The target is a bacterial DUF3299 domain-containing protein: MKFRHSFMALALALAVTLPIGAEDLSFDEIYSGYDAEGLTFSDKTTSLEGGTVTISGYMAPPLTPTIHFFVLTEVPMSVCPFCSSDADWPDNIIVVKVDDPITALPYDTPITVTGTLEIGSETDEETGFVSQLRIRATSIES

The starting design is a 78-residue minibinder: QYTREEILERIRRRLERVMRSPDAVDRIVERVRREMPANAIMALQFPRREGNVIAVRFVWQDRDGEASQIDATAIDPQ

Co-folded model of the target and the binder:
């Protein structure tokens, strides 16, 4: 049958139109448990690594005047208690990395972040801040 | 803004995702209910586990940024 190319192009168009959009991720879904090594990522979180996610929260007060990253919190925080040196990793935060510097928003302004989910320990070279979970943002809406 | 009951419900839901025993969750939630400041607007949870014991640090802030904390523990067996 010599007409596979035409139908394959149509099938490819259907595959391309499947939403490869952001998957909604809530703070309640990030972890599924706790063991001797610490918090355990949920199956949803691990399945979304390297994918595009959307999550809503609040911008904690930034560490530096020029923001290359900020902490997104599940609840508004007027002071960042884990931004001092030895803070443990709470289960209701995520780091947002931005390519272009942004202006800080008020801590009680709800925001929605869309970007690529990254899992694992990473140290910010400028500040020395160590993060365990990040979104490399493509958009931030308020 | 979260009400006091909304804060407690968020704490309960989070504990239920990381803990094994409903009775242990209840004990921690009741400890938080007794000791959470009336003017708290948020809570951060810092769970740690050693064997069958879970310890959770709760940090609250009010609108002025004043913080308080407790450490709650429970035996959380399978």
């Amino acid at each position: 049958m010599k007409f596979r190319h035409s139908f394959m192009a149509l099938a490819l168009a259907l595959a391309v139109t499947l939403p490869i959009g952001a998957e909604d991720l809530s703070f309640d879904e990030i972890y599924s448990g706790y063991d001797a090594e610490g918090l355990t990522f949920s199956d949803k979180t691990t399945s979304l690594e390297g994918g595009t996610v959307t999550i809503s929260g609040y911008m904690a007060p930034p560490l530096t005047p020029t923001i290359h990253f900020f902490v997104l919190t599940e609840v508004p925080m007027s002071v960042c208690p884990f931004c001092s040196s030895d803070a443990d990793w709470p289960d209701n935060i995520i780091v947002v990395k931005v390519d272009d510097p942004i202006t800080a928003l008020p801590y009680d302004t709800p925001i929605t972040v869309t970007g690529t989910l990254e899992i694992g320990s990473e140290t910010d070279e400028e500040t020395g801040f160590v993060s365990q979970l990040r979104i490399r943002a493509t958009s931030i809406e308020s | 803004q979260y009400t006091r009951e909304e804060i407690l419900e968020r704490i309960r839901r989070r504990l239920e995702r990381v803990m094994r025993s409903p009775d242990a969750v209840d004990r921690i939630v009741e400890r938080v209910r007794r000791e959470m400041p009336a003017n708290a607007i948020m809570a951060l949870q810092f769970p740690r586990r050693e064997g069958n014991v879970i310890a959770v640090r709760f940090v609250w802030q009010d609108r002025d940024g004043e913080a308080s904390q407790i450490d709650a523990t429970a035996i959380d067996p399978q």

The site on the target is built largely from loops and strands. It includes a patch around Y34 and L39, a mostly nonpolar stretch from V75 to P81, and the acidic residues D28, E74, D88 and D91. All structures and outcomes here are computed from models of the interface, and none is measured.

Each round mutates the current lead, the best design so far. At the outset this is the starting design, which cannot be placed on the target with confidence.

## Round 1: R13Y + R14Y

Two neighboring arginines in the binder's first helix, neither with known contacts, become tyrosines. The variant is predicted to bind more weakly. Its placement is also uncertain, but losing two positive charges may be costly against an acidic site.

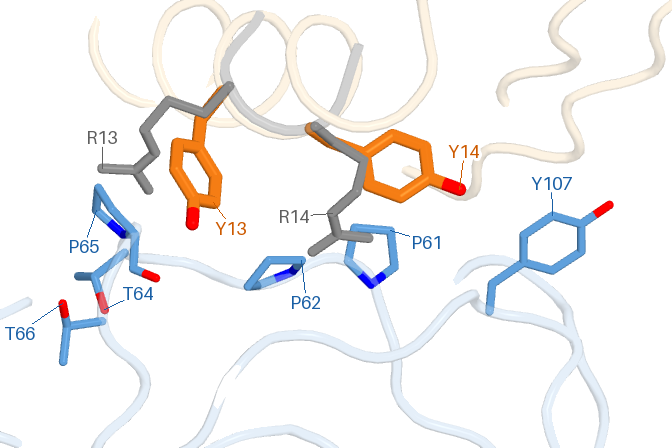
R13Y + R14Y, with the old binder laid onto the new pose, shows old side chains in gray, new ones in orange and target residues including P62, T64 and Y107 in blue. The close-ups each come from a single predicted structure, whose polar contacts are dashed; the text goes by what most predictions agree on, which may be fewer bonds.

## Round 2: V18E

Further along the helix, a small nonpolar valine with no assignable partner gives way to glutamate. This design is expected to be a weaker binder. Without a dependable pose, contacts cannot explain why.

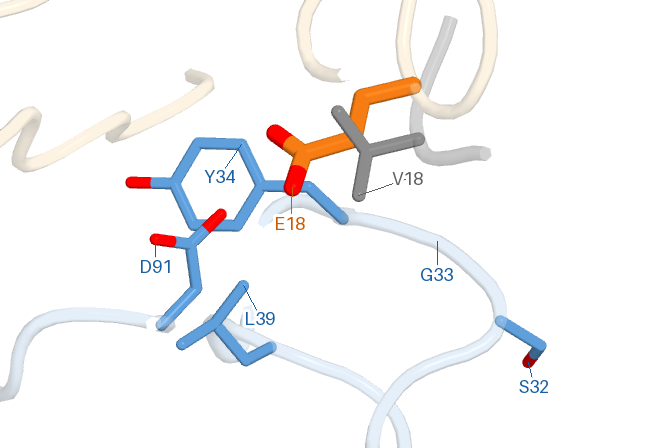
V18E is shown with target residues G33, Y34, L39 and D91.

## Round 3: Q61A

Q61, in the binder's second strand, has no established contacts and is shortened to alanine. Predicted binding weakens, and the complex remains too uncertain to suggest a cause.

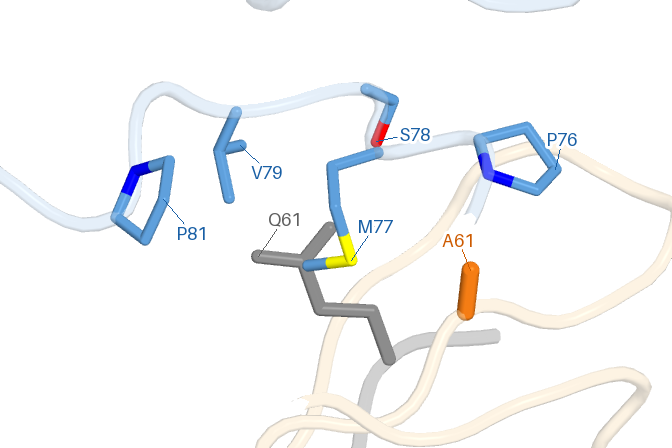
Q61A appears beside target residues P76, M77, S78 and V79.

## Round 4: Q61Y

The same glutamine now becomes a large aromatic tyrosine. The result is predicted to bind more weakly than the current lead, again with no reliable placement.

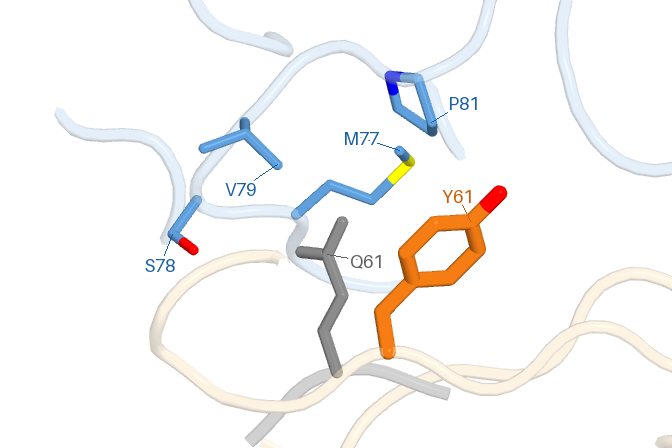
Q61Y is drawn with target residues M77, S78, V79 and P81.

## Round 5: Q61L

Leucine offers roughly the size of Q61 without its polar amide. A weaker binder is expected, and the pose stays unresolved. Small, aromatic and aliphatic replacements all fall behind in this background, so size alone gives no explanation.

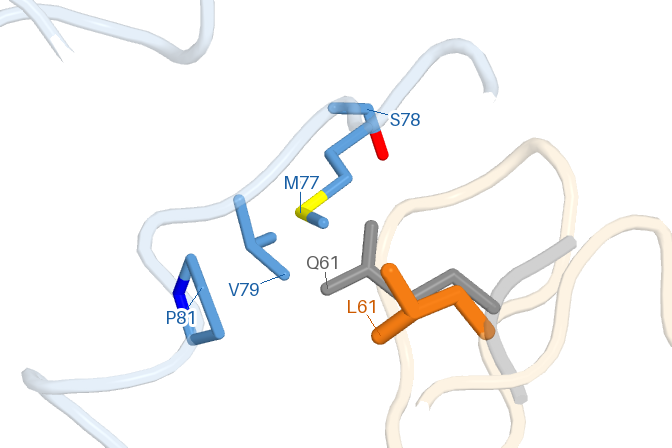
Q61L is shown with target residues M77, S78, V79 and P81.

## Round 6: R13I

Back on the first helix, R13, whose partners are unknown, changes to isoleucine. The mutant is predicted to bind more weakly. It yields no trustworthy contacts, though the outcome fits a preference for positive charge here.

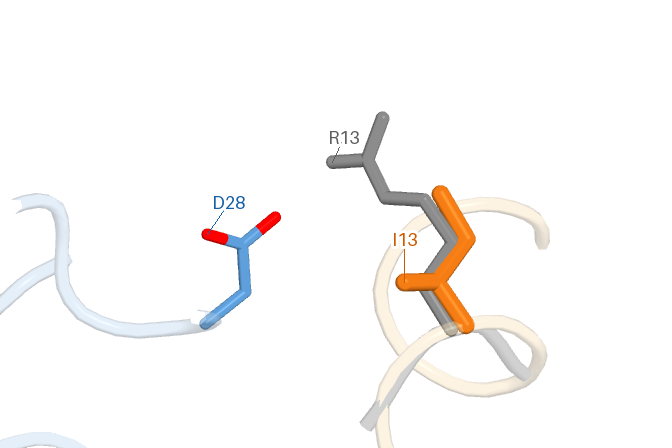
R13I appears with target residue D28.

## Round 7: R17K

Another helix arginine without defined contacts becomes lysine, keeping its charge. Predicted binding is essentially unchanged, and the starting design remains the current lead. The pose is still unsettled, but the two basic side chains seem interchangeable at this stage.

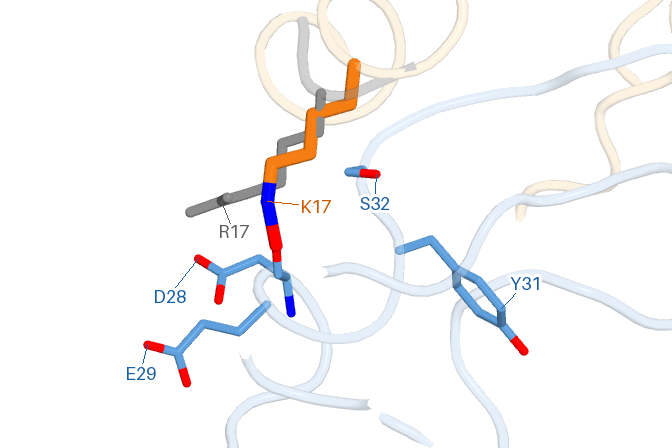
R17K is drawn beside target residues D28, E29, Y31 and S32.

## Round 8: R14Y

This round takes one mutation from round 1, leaving the binder's R13 intact. The variant is expected to be a weaker binder. Neither pose is reliable, but every removal of positive charge from this helix so far has been unfavorable, which suggests an electrostatic role.

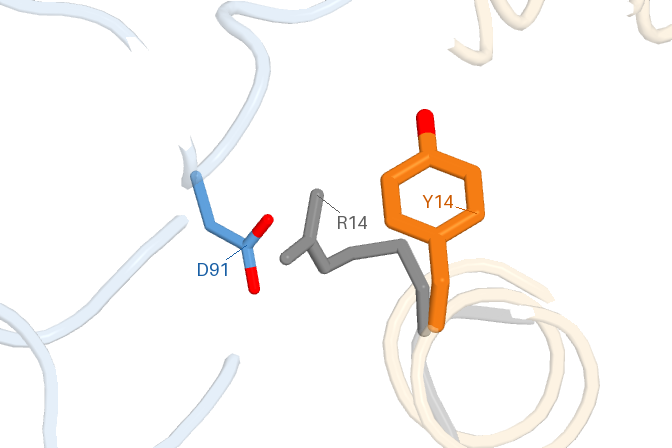
R14Y is shown with target residue D91, with the old binder laid onto the new pose.

## Round 9: I54F

In the binder's second strand, I54, which has no identifiable partner, becomes phenylalanine. The design is predicted to bind more tightly and becomes the current lead.

The complex now has a credible pose, with F54 resting against the target's Y34. Two aromatic rings can share a broad nonpolar surface, and this pairing plausibly helps hold the binder in one orientation.

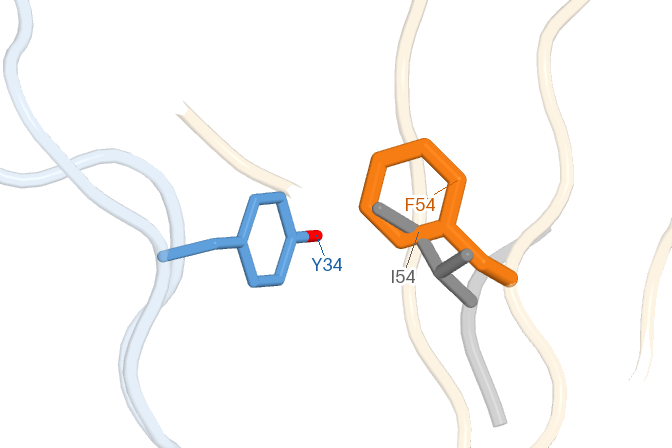
I54F appears beside target residue Y34.

## Round 10: Q61A + A67I

In the current lead, Q61 lies against the target's M77 and S78 and hydrogen-bonds to both the backbone and side chain of S78. A67, in the binder's third strand, makes no consistent contact. With Q61 shortened and A67 enlarged, the design is predicted to bind much more tightly, and both mutations are carried forward.

I67 now meets the target's M77, while A61 only grazes V75, P76 and M77. Elsewhere, the binder's L44 and F46 reach target F82 and its P47 reaches target Y34, while its R14 loses a salt bridge to target D91.

Moving bulk from one strand to the next may seat the sheet better against the nonpolar loop. Neither mutation can take the credit alone: Q61A was unfavorable in round 3, so its effect may depend on I67, F54 or both.

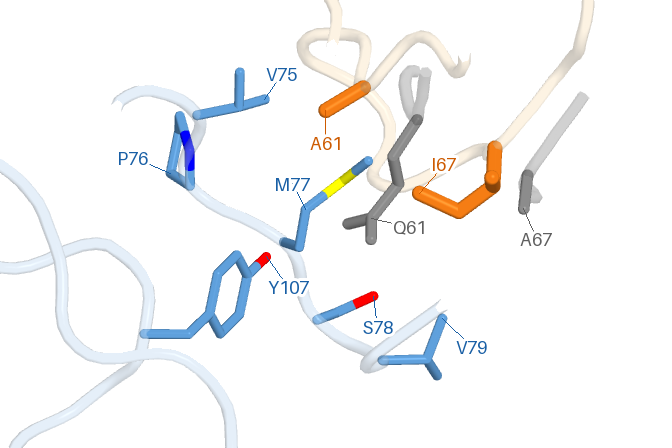
Q61A + A67I is shown with target residues V75 through V79 and Y107.

## Round 11: A43S

A43, in the binder's first strand, hydrogen-bonds through its backbone to the target's N92. Serine adds a hydroxyl to its side chain. The variant is expected to be a far weaker binder, and it no longer has a well-defined pose. A backbone bond requires close approach, so there may be little room for an extra polar group here.

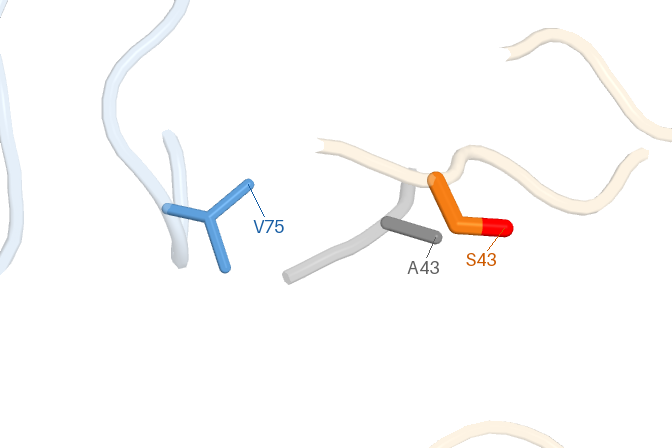
A43S is drawn with target residue V75.

## Round 12: M42G

The adjacent binder residue, M42, leans on the target's V75, and glycine removes its side chain entirely. Tighter binding is predicted, so M42G joins the current lead.

G42 only brushes V75, but the binder's L44 gains contact with target T73, and its G65 backbone forms a hydrogen bond to target S78. The methionine may have been holding nearby surfaces apart, in which case giving up one contact makes room for others.

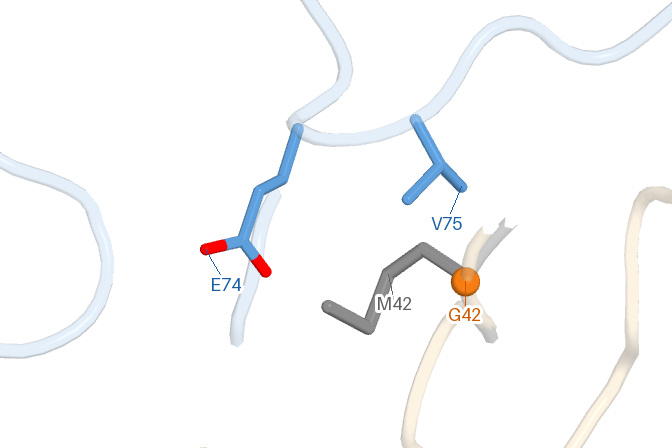
M42G appears beside target residues E74 and V75.

## Round 13: A61Y

The binder's A61, in light contact with the target's P76 and M77, is enlarged to tyrosine. This design is predicted to bind much more weakly.

Y61 presses against target M77 and V79, and the salt bridge from binder R14 to target D91 returns. However, the binder's L44 loses target T73, and its I67 loses M77. The ring probably acts as a wedge, making its own contacts at the expense of the surrounding fit. Tyrosine was also unfavorable here in round 4.

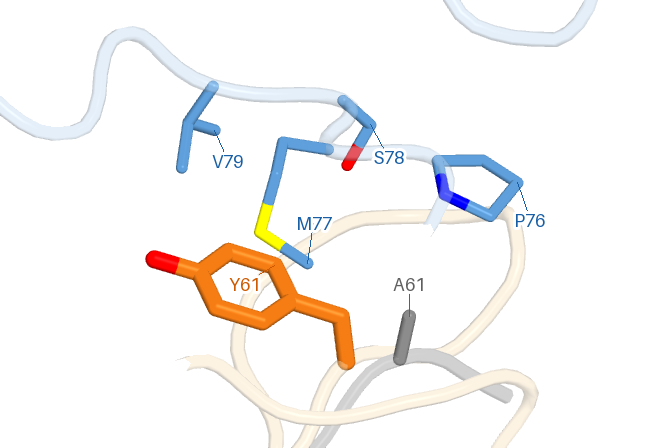
A61Y is shown with target residues P76, M77, S78 and V79.

## Round 14: L44M + R57I

L44, in the binder's first strand, nestles among the target's T73, M77, P81 and I93. R57, in the second strand, only skims target D86 and D88. Changing them to methionine and isoleucine is expected to give a far weaker binder.

M44 keeps T73, M77 and P81 but trades I93 for target F82 and P90, and I57 has no lasting contact. The binder's Y2 gains target V75 and its R14 gains target D91 and N92, while its I67 loses M77. Flexible methionine may fit less well than branched leucine, or the lost charge near two aspartates may matter. This round cannot separate the two.

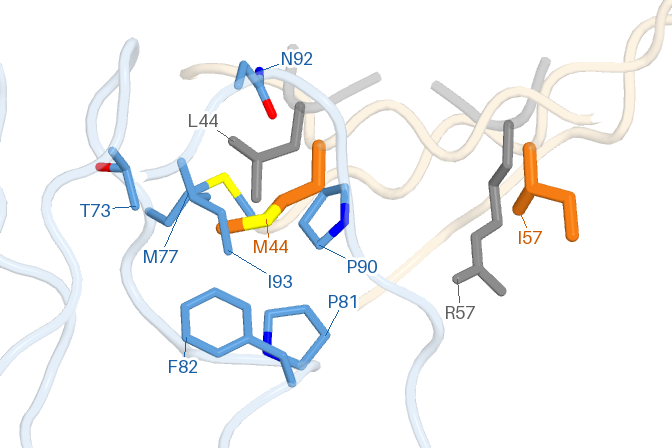
L44M + R57I is drawn with target residues including T73, M77, P81, F82 and I93.

## Round 15: V18E + R49F

V18, on the binder's first helix, touches the target's G33, and R49, in its first strand, lies against target Y34. With glutamate and phenylalanine in their places, the design is predicted to bind more tightly and becomes the current lead.

F49 covers target Y34, G38 and L39. E18 contacts target L39 and D91, although this puts two negative charges close together. The binder's R14 regains its salt bridge to D91, its R17 forms a backbone hydrogen bond with G33, and its R20 settles against Y34. Binder P47 loses Y34, and I67 loses target M77.

Because V18E alone was unfavorable in round 2, the aromatic packing of F49 is a tempting explanation. That test used a different background, however, so the gain belongs to the pair.

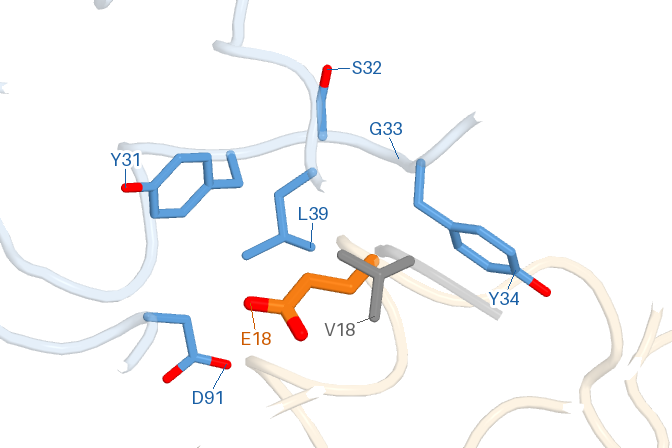
V18E is shown with target residues Y31 through Y34, L39 and D91.

## Round 16: L44G

The binder's L44, now surrounded by the target's T73, V75, M77 and P81, is reduced to glycine. Predicted binding is far weaker, and the binder can no longer be placed reliably. Removing the leucine likely empties a hydrophobic pocket, and glycine may also loosen the strand.

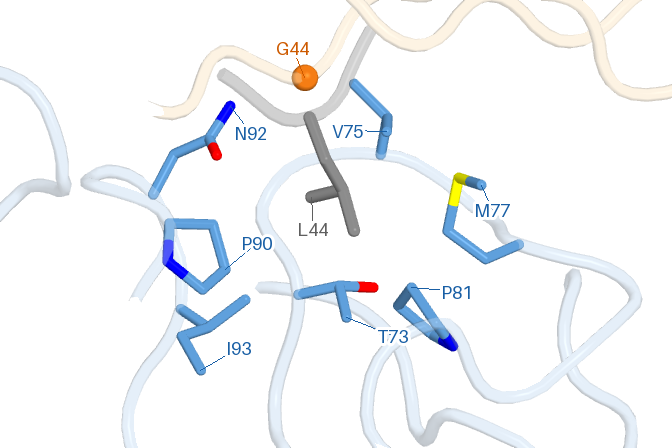
L44G is laid onto the earlier design's pose, with target residues including T73, V75, M77 and P81.

## The best design and what the target favors

The best design is the one from round 15, carrying V18E + M42G + R49F + I54F + Q61A + A67I. It is predicted to bind far more tightly than the start, with a confidently modelled interface.

Its sequence is: QYTREEILERIRRRLEREMRSPDAVDRIVERVRREMPANAIGALQFPRFEGNVFAVRFVWADRDGEISQIDATAIDPQ

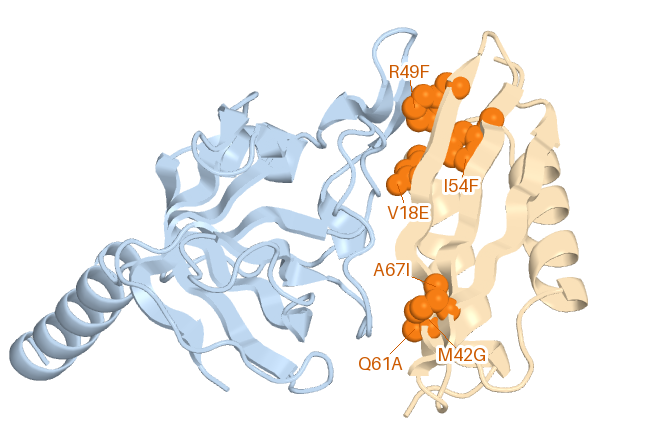
The final complex shows the target in pale blue and the binder in pale orange, with side chains that differ from the start as orange spheres.

The predictions favor an interface centered on the binder's first strand. Leucine at 44 sits among the target's T73, V75, M77 and P81, while A43 and Q45 make backbone hydrogen bonds to the target loop containing D91 and N92. Phenylalanine at binder position 54 suits the target's Y34, and a second at 49, tested only alongside E18, extends that patch.

Facing the target's V75 to V79 loop, the models prefer small residues at binder positions 42 and 61, the latter together with isoleucine at 67. They also favor keeping the first helix positively charged, where R10, R13 and R14 form salt bridges among the target's D28, E74 and D91. The bridge from R14 to D91 appears in both favorable and unfavorable variants, so it is a poor guide on its own.

The predictions argue against serine at 43, glycine at 44, tyrosine at 61, the L44M + R57I pair, and exchanging the arginines at 13 or 14 for uncharged side chains.